The target is a DUF1842 domain-containing protein from Planctomycetia: MIKDLEKLLTGAKMTGQFTVTGKADKPPAKEEYTITLAQKIPEGDLWLIKANIKYGNTDKTFPIPLEIKWAGDTPVITLTNLSIPGLGTFSSRVVIYEGRYAGTWQHDKVGGHLFGTIERAEDSKKEEKK

The starting binder is a nanobody (VHH): DVQLVESGGGLVQAGGSLRVSCAASGRTFIILLMGWFRQAPGKEREFVAAIFWLVGETYYADSVKGRFTISRDSAKNTVYLQMNSLKPEDTAVYYCAAQVFRSDSSSDTRKFKYYWGQGTQVTVSS

The predicted pose of the binder on its target:
């Protein structure tokens, strides 16, 4: 499971949308994550995720330490109060299953939901060919 | 628990250099982010520099870029701040801070807890 998840996520492109709680009259905004490295750390459930994160005018790459928990065979990204000086405090819970992701995000006092699809690096190359 | 102990503070002339260090010790933990804040008399605590521990990437407040360098010794769980071209406005108590991961905690807030040192005084004379 761990090795398969490292392979699934490394090089993957996650494309979807996010909402902001309390702004239900606005449509969900677009988001994109490109994961350049997903690596299990040998302590507990800790992982290192290097991700390029795009939403709105933001295009930034971050080395994110977080946990990945398992509900049976289903991975759940678990980020709890990661505080980056100058950027704020981040929390998230994201389920990954059958090429989709869905969950919650929190940045300081603002939060919402996110959801979308996961394209594996191998599937991107095959889609170009077909 | 995790303890952070700063050392290396002192009095230095303007234009001089000083190196402060901070060692983390305690039960099993992994440092995620470690760095420095400072607080001058009558001012709020402000960010100075930090390092993303697992990858070694660094970042700095604009006021210290080019003058201060943060580095680490992973084997000693120690972060360093090399302060060059010091100015009187750099006078402050310098606090070490670290966010650590501890897998033995049942609470997510304790798994990713921030710890603070007691601070070390840096005084830059004119």
């Amino acid at each position: 499971m761990i090795k398969d998840l490292e392979k699934l996520l490394t090089g993957a492109k996650m494309t979807g949308q996010f909402t902001v709680t309390g702004k239900a009259d606005k449509p969900p905004a677009k988001e994109e994550y490109t994961i350049t490295l997903a690596q299990k750390i040998p302590e507990g459930d800790l992982w290192l995720i290097k991700a390029n994160i795009k939403y709105g005018n933001t295009d930034k790459t971050f080395p994110i330490p977080l946990e990945i928990k398992w509900a049976g065979d289903t991975p759940v990204i678990t980020l709890t109060n990661l505080s980056i000086p100058g950027l704020g405090t981040f929390s998230s819970r994201v389920v990954i299953y059958e090429g989709r992701y869905a969950g919650t995000w929190q940045h300081d006092k603002v939060g919402g939901h996110l959801f979308g699809t996961i394209e594996r690096a191998e599937d991107s190359k095959k889609e170009e060919k077909k | 628990d995790v303890q952070l102990v700063e050392s290396g503070g002192g009095l230095v002339q303007a234009g001089g250099s000083l190196r402060v260090s901070c060692a983390a010790s305690g039960r099993t933990f992994i440092i995620l982010l470690m760095g420095w804040f400072r607080q001058a008399p009558g001012k709020e605590r402000e960010f100075v520099a930090a390092i993303f521990w697992l990858v070694g990437e660094t970042y700095y407040a604009d006021s210290v870029k080019g003058r201060f360098t943060i580095s680490r010794d992973s084997a000693k769980n120690t972060v360093y701040l090399q302060m060059n071209s010091l100015k009187p406005e750099d006078t402050a108590v310098y606090y070490c801070a670290a966010q650590v991961f501890r897998s033995d905690s049942s609470s997510d807030t304790r798994k990713f807890k921030y710890y603070w040192g007691q601070g070390t005084q840096v005084t830059v004379s004119s």

Both chains are numbered sequentially, without an antibody numbering scheme. The site spans strands and loops of the target, with a nonpolar stretch formed by Leu46, Leu48, Pro63, Pro65, Leu82, Ile84 and Pro85, and acidic groups at Glu43 and Glu67. The nanobody covers it with all three CDR loops and the framework residues Phe37 and Phe47. All complexes here are models, and the binding outcomes are predicted from them rather than measured. Each step mutates the parent sequence, meaning the best binder so far.

Step 1 combines Q99E, K111R and Y114L in CDR3, and the predicted effect on binding is unfavorable. The binder's Gln99 hydrogen-bonds to the target backbone at Asn81 and Ser83. Glutamate, which lacks the amide donor, loses those bonds. Leu114 only grazes the target's Ser83, where tyrosine rested, while Arg111 keeps the salt bridge to target Glu67. Positions 99 and 114 are the likelier causes.

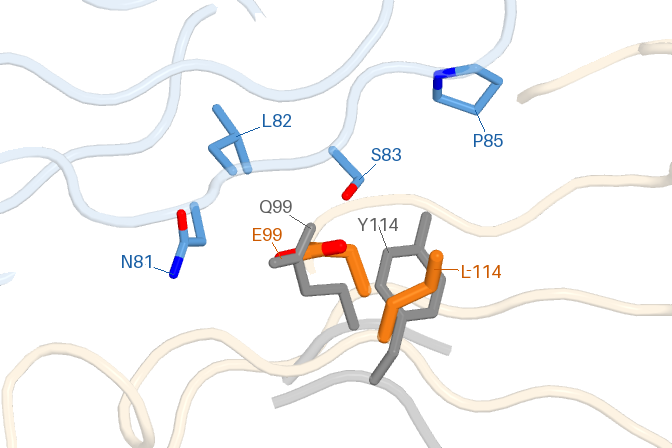
Q99E and Y114L near target Asn81, Ser83 and Pro85, with old side chains gray, new ones orange and target residues blue. The close-ups each come from a single predicted structure, whose polar contacts are dashed; the discussion ignores those that don't recur across predictions.

Step 2 introduces Q99I and D108L, and the variant is predicted to bind far more weakly than the parent sequence. The model yields no reliable pose in which to read contacts. The binder's Asp108 hardly reached the target, so suspicion falls on Ile99, whose side chain cannot replace glutamine's hydrogen bonds.

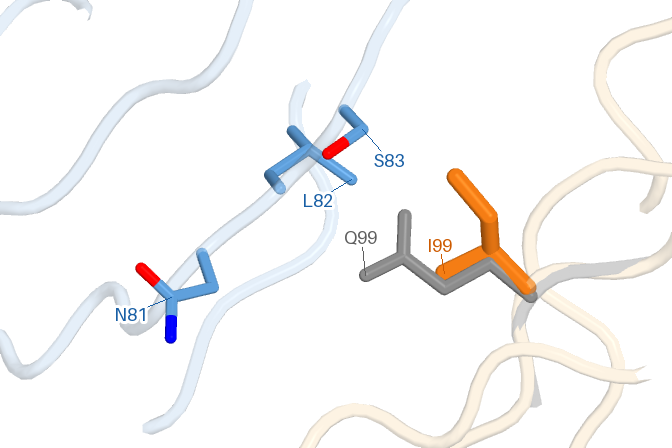
Q99I beside target Asn81, Leu82 and Ser83, with the variant superimposed on the parent's pose.

If I30N and F101S go ahead in step 3, the parent sequence is expected to remain by far the better binder. Again the placement is uncertain. Ile30 in CDR1 and Phe101 in CDR3 both lay against the target's Glu43 and Leu46, and small polar replacements probably cover that surface poorly.

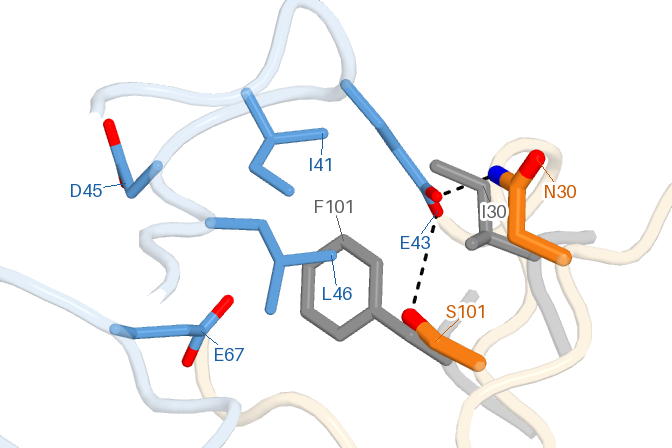
F101S and I30N near target Glu43, Leu46 and Glu67.

Following L33P, Y59H and F101Y in step 4, the binder is predicted to hold the target much less tightly. Tyr101 adds hydrogen bonds to the target's Asp45 backbone and Glu67. However, His59 in CDR2 gives up tyrosine's packing on target Ile84 and Pro85, and the binder's Leu32 leaves target Leu46. Proline at position 33 may also distort the end of CDR1.

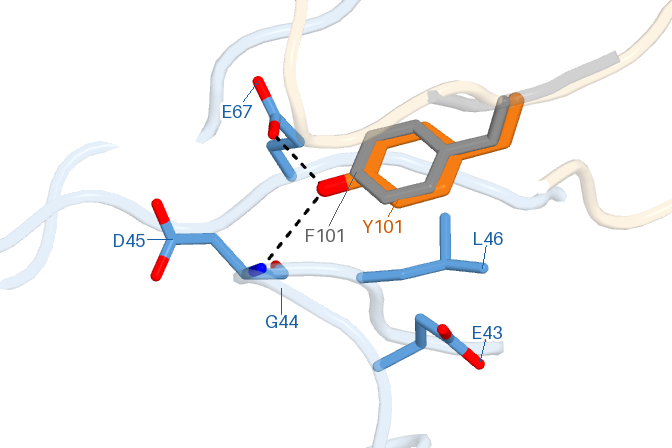
F101Y among target Glu43, Asp45, Leu46 and Glu67.

Step 5 brings I30K, F101H and K111Y, with a strongly unfavorable predicted effect. Lys30 trades the target's Leu46 for Ile41 and forms no salt bridge with Glu43. The smaller His101 ring reaches only target Leu46, and Tyr111 exchanges the Glu67 salt bridge for contact with target Thr80. Packing around the target's Ile84 and Pro85 also thins, so the cost may be widely spread.

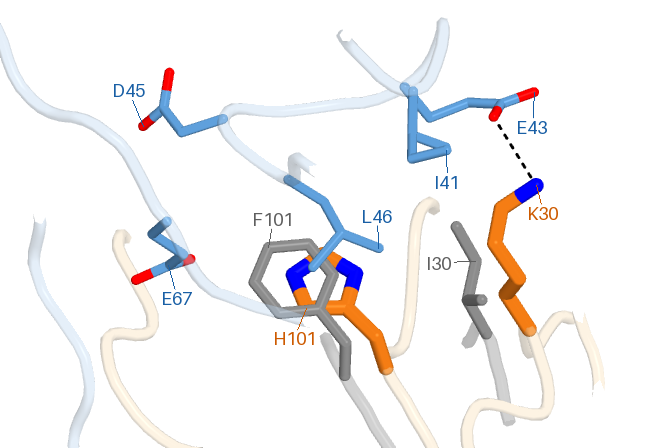
F101H and I30K near target Ile41, Glu43, Leu46 and Glu67.

In step 6, the I30T, Y59R, Y114D variant binds more weakly than the parent sequence in the model. Thr30 preserves isoleucine's contacts. Arg59 abandons the target's Ile84 and Pro85 for a hydrogen bond to the Thr61 backbone, and Asp114 scarcely meets target Ser83. The loss of aromatic packing is the plausible explanation.

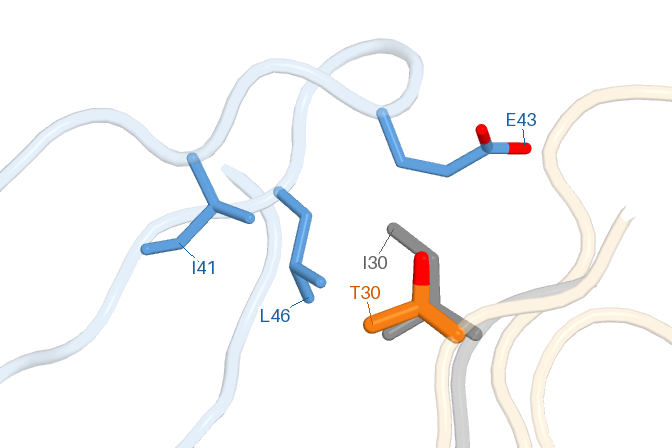
I30T beside target Ile41, Glu43 and Leu46.

With L33I and F101Y in step 7, the parent sequence is predicted to be outperformed. Leu33 only brushed the target's Ile84 and Pro85, whereas the β-branched isoleucine settles against both. Tyr101 retains phenylalanine's packing, and its hydroxyl allows hydrogen bonds to the target's Asp45 backbone and Glu67. Neither mutation is tested alone, though the result suggests that L33P or Y59H caused the loss in step 4. This variant becomes the parent sequence.

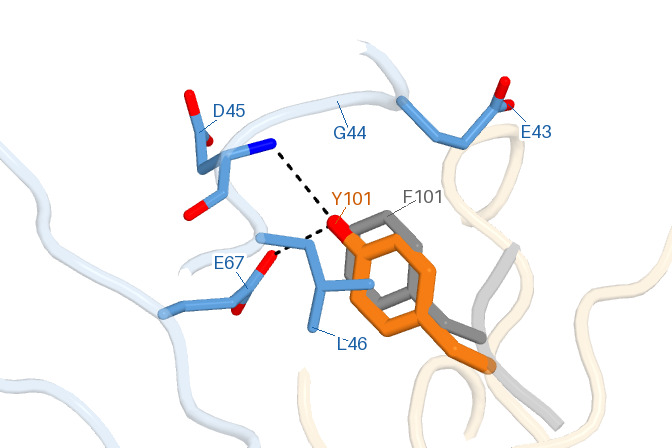
F101Y with target Glu43, Asp45, Leu46 and Glu67.

Following D108E and K111R in step 8, the binder is expected to bind about as tightly as its parent. Both mutations conserve charge. Glu108 maintains the contact with target Thr80 and the Arg93 salt bridge that aspartate makes in the new parent, and Arg111 still pairs with target Glu67.

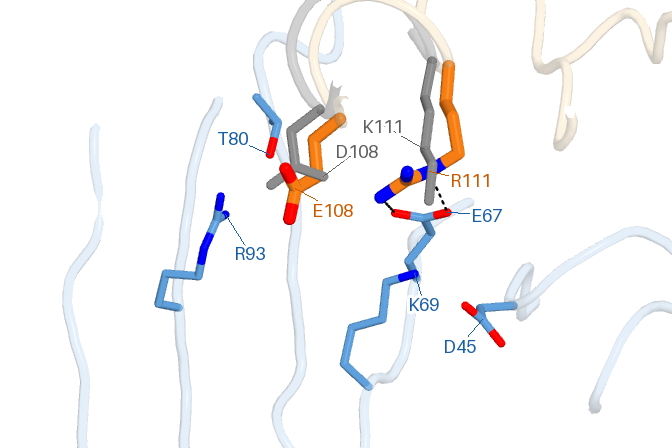
D108E and K111R near target Glu67, Lys69, Thr80 and Arg93.

Step 9 makes A50G, D108E and F112Y, with no appreciable predicted effect. Removing the methyl group at position 50 in CDR2 ends a contact with target Pro85, and Glu108 switches its salt bridge to target Lys69. Tyr112 in CDR3 exchanges the target's Leu66 for Thr80 but stays on Glu67 and Leu82. These shifts are either minor or offsetting.

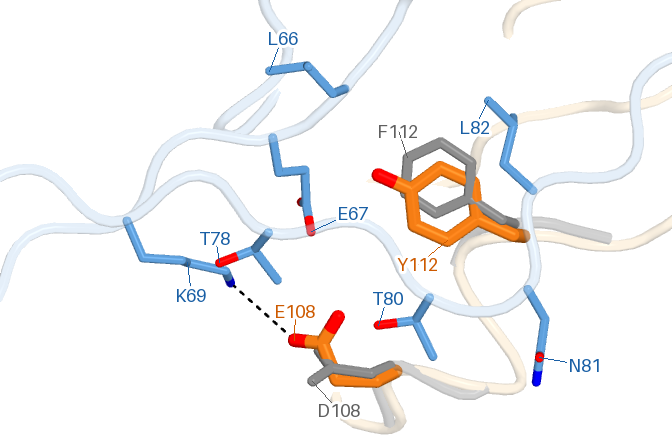
F112Y and D108E near target Leu66, Glu67, Lys69, Thr80 and Leu82.

The I30R, F112N variant of step 10 is a weaker binder than the parent sequence, by prediction. Arg30 gains a salt bridge with target Glu43, and Asn112 hydrogen-bonds to the target's Thr80 backbone. These polar gains apparently do not repay the loss of the Phe112 ring from the target's Leu66, Glu67 and Leu82.

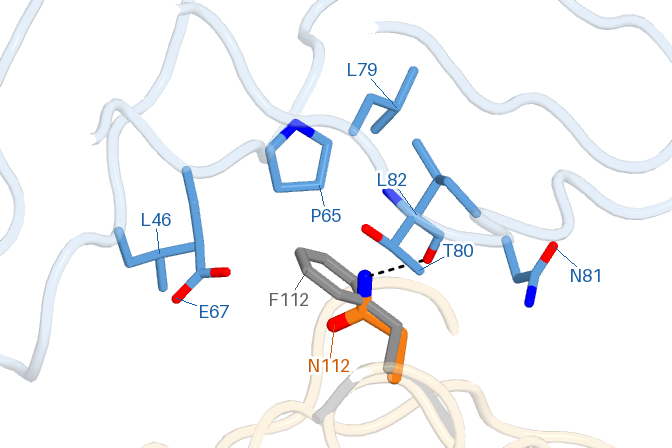
F112N near target Glu67, Thr80 and Leu82.

If V55E and S103Y go ahead in step 11, the parent sequence is expected to be roughly matched. Glu55 in CDR2 keeps valine's contacts, reaches target Leu48 and forms a salt bridge with target Lys50. Tyr103 in CDR3 loses serine's hydrogen bond to target Glu43, and the binder's Lys111 parts from target Glu67. Gains and losses may cancel.

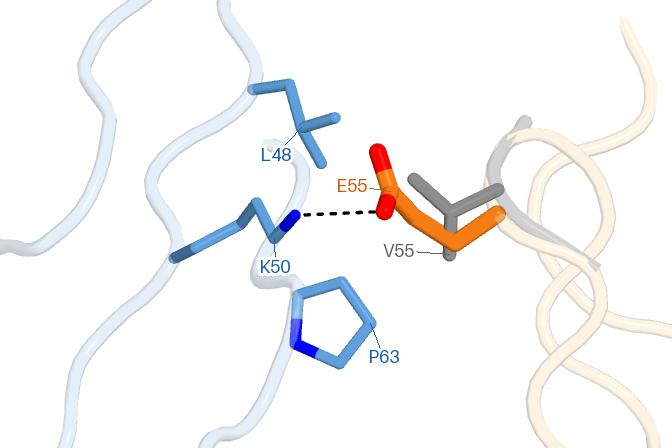
V55E beside target Leu48, Lys50 and Pro63.

Following V55Y and Y114I in step 12, predicted binding is much less tight. The bulky Tyr55 extends to the target's Leu37 and Gln39 but leaves Pro63. Ile114 loses tyrosine's packing on target Ser83 and Pro85, and the binder's Phe112 lifts off target Leu82. The new outlying contacts seem a poor exchange for central ones.

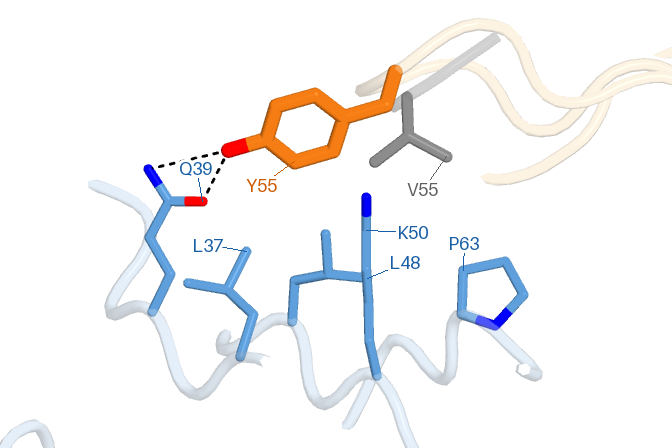
V55Y among target Leu37, Gln39, Leu48, Lys50 and Pro63.

Step 13 combines L32G, F52L and D108Q, and the computed effect is strongly unfavorable. No dependable pose emerges. Glycine removes the side chain that covered the target's Leu46 and Pro65, leucine replaces the CDR2 ring on target Pro63 and Ile84, and glutamine drops the charge that paired with target Arg93. Any of these could contribute.

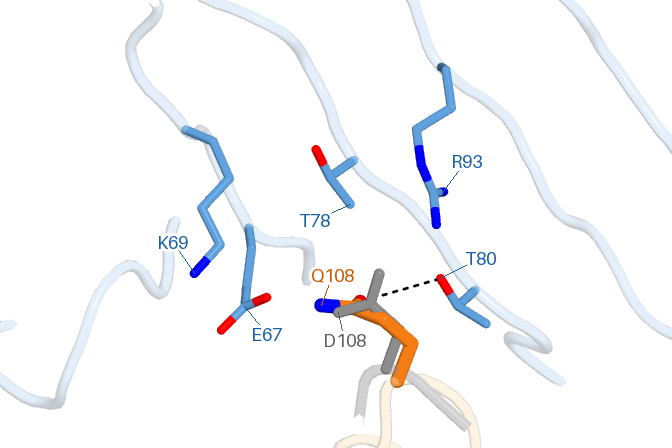
D108Q near target Glu67, Thr80 and Arg93.

In step 14, the I33G, F112M variant is modeled as binding far more weakly than the parent sequence. Gly33 has no side chain to offer the target's Ile84 and Pro85, and the binder's Phe52 and Tyr59 lose contacts there too. The flexible Met112 retains only target Leu66. Ile33 may therefore support neighboring rings, although its effect cannot be separated from that of F112M.

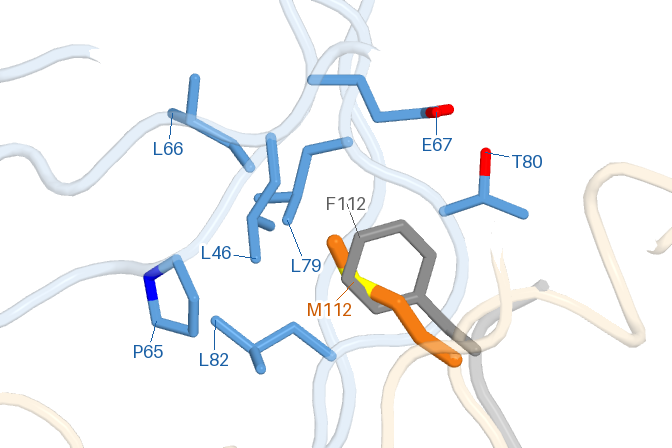
F112M near target Leu66, Glu67 and Leu82.

With V55I and Y59F in step 15, the parent sequence is predicted to be about equaled. Ile55 stays on target Pro63 and trades Lys50 for Leu48. Phe59 loses tyrosine's hydrogen bond to the target's Pro85 backbone but packs against Ile84 and Pro85. Taken with histidine and arginine at this position, this suggests that the six-membered ring matters more than the hydroxyl.

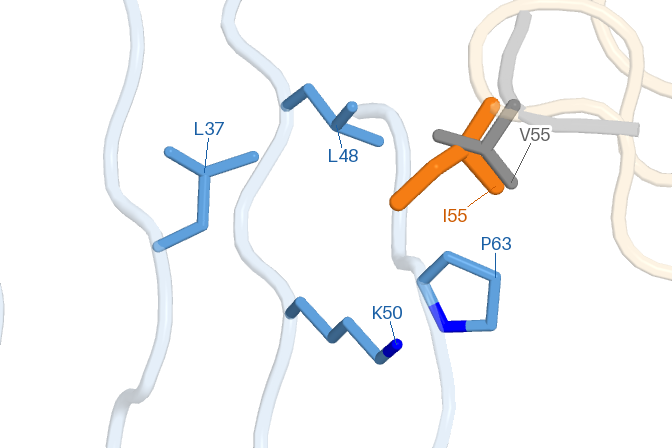
V55I beside target Leu48, Lys50 and Pro63.

Following S103Y, D108E and Y114M in step 16, the binder is predicted to hold the target more tightly. Met114 keeps contact with target Pro85, which leucine, aspartate and isoleucine did not make. Tyr103 and Glu108 have no persistent target contacts. The binder's Lys111 loses both its salt bridge to target Glu67 and its proximity to the like-charged Lys69, while Arg110 now pairs with target Glu43. CDR3 may have rearranged, but the contacts do not tie the gain to any single mutation. This variant is carried forward.

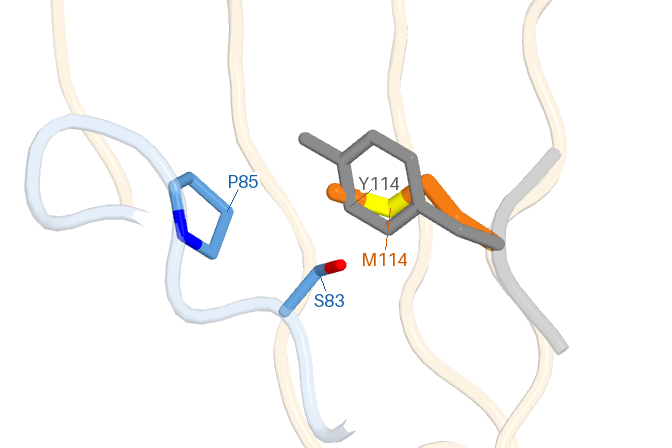
Y114M beside target Ser83 and Pro85.

The best design overall carries L33I, F101Y, S103Y, D108E and Y114M. Its interface is modeled with confidence, and it is predicted to bind far better than the starting nanobody: DVQLVESGGGLVQAGGSLRVSCAASGRTFIILIMGWFRQAPGKEREFVAAIFWLVGETYYADSVKGRFTISRDSAKNTVYLQMNSLKPEDTAVYYCAAQVYRYDSSSETRKFKMYWGQGTQVTVSS

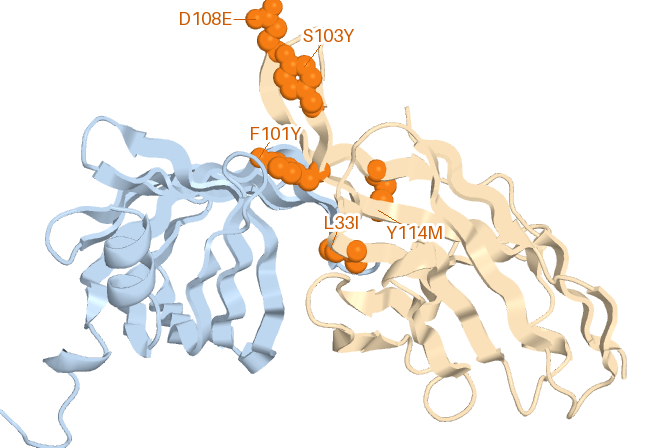
The final complex, with the target pale blue, the binder pale orange and side chains that differ from the start as orange spheres.

For this target, the predictions favor close nonpolar packing with well-placed hydrogen bonds. The target's Ile84 and Pro85 are best enclosed by the binder's Ile33, Phe52 and a tyrosine or phenylalanine at 59, with Phe37, Phe47 and Met114 alongside. The target's Leu46, Pro65, Leu66 and Leu82 suit Leu32 and an aromatic ring at 112. Binder position 99 favors glutamine, which can bond to the backbone around target Ser83, and position 101 favors tyrosine, which both packs and bonds near target Asp45 and Glu67. Binder positions 55, 103, 108 and 111 accept some substitutions, and added salt bridges do not reliably improve predicted binding. Because mutations come in groups, these preferences are inferences. The changes to avoid are glycine at 32 or 33, proline at 33, loss of the amide at 99, polar replacements for Ile30, and small or charged side chains in place of the rings at 59, 101 and 112.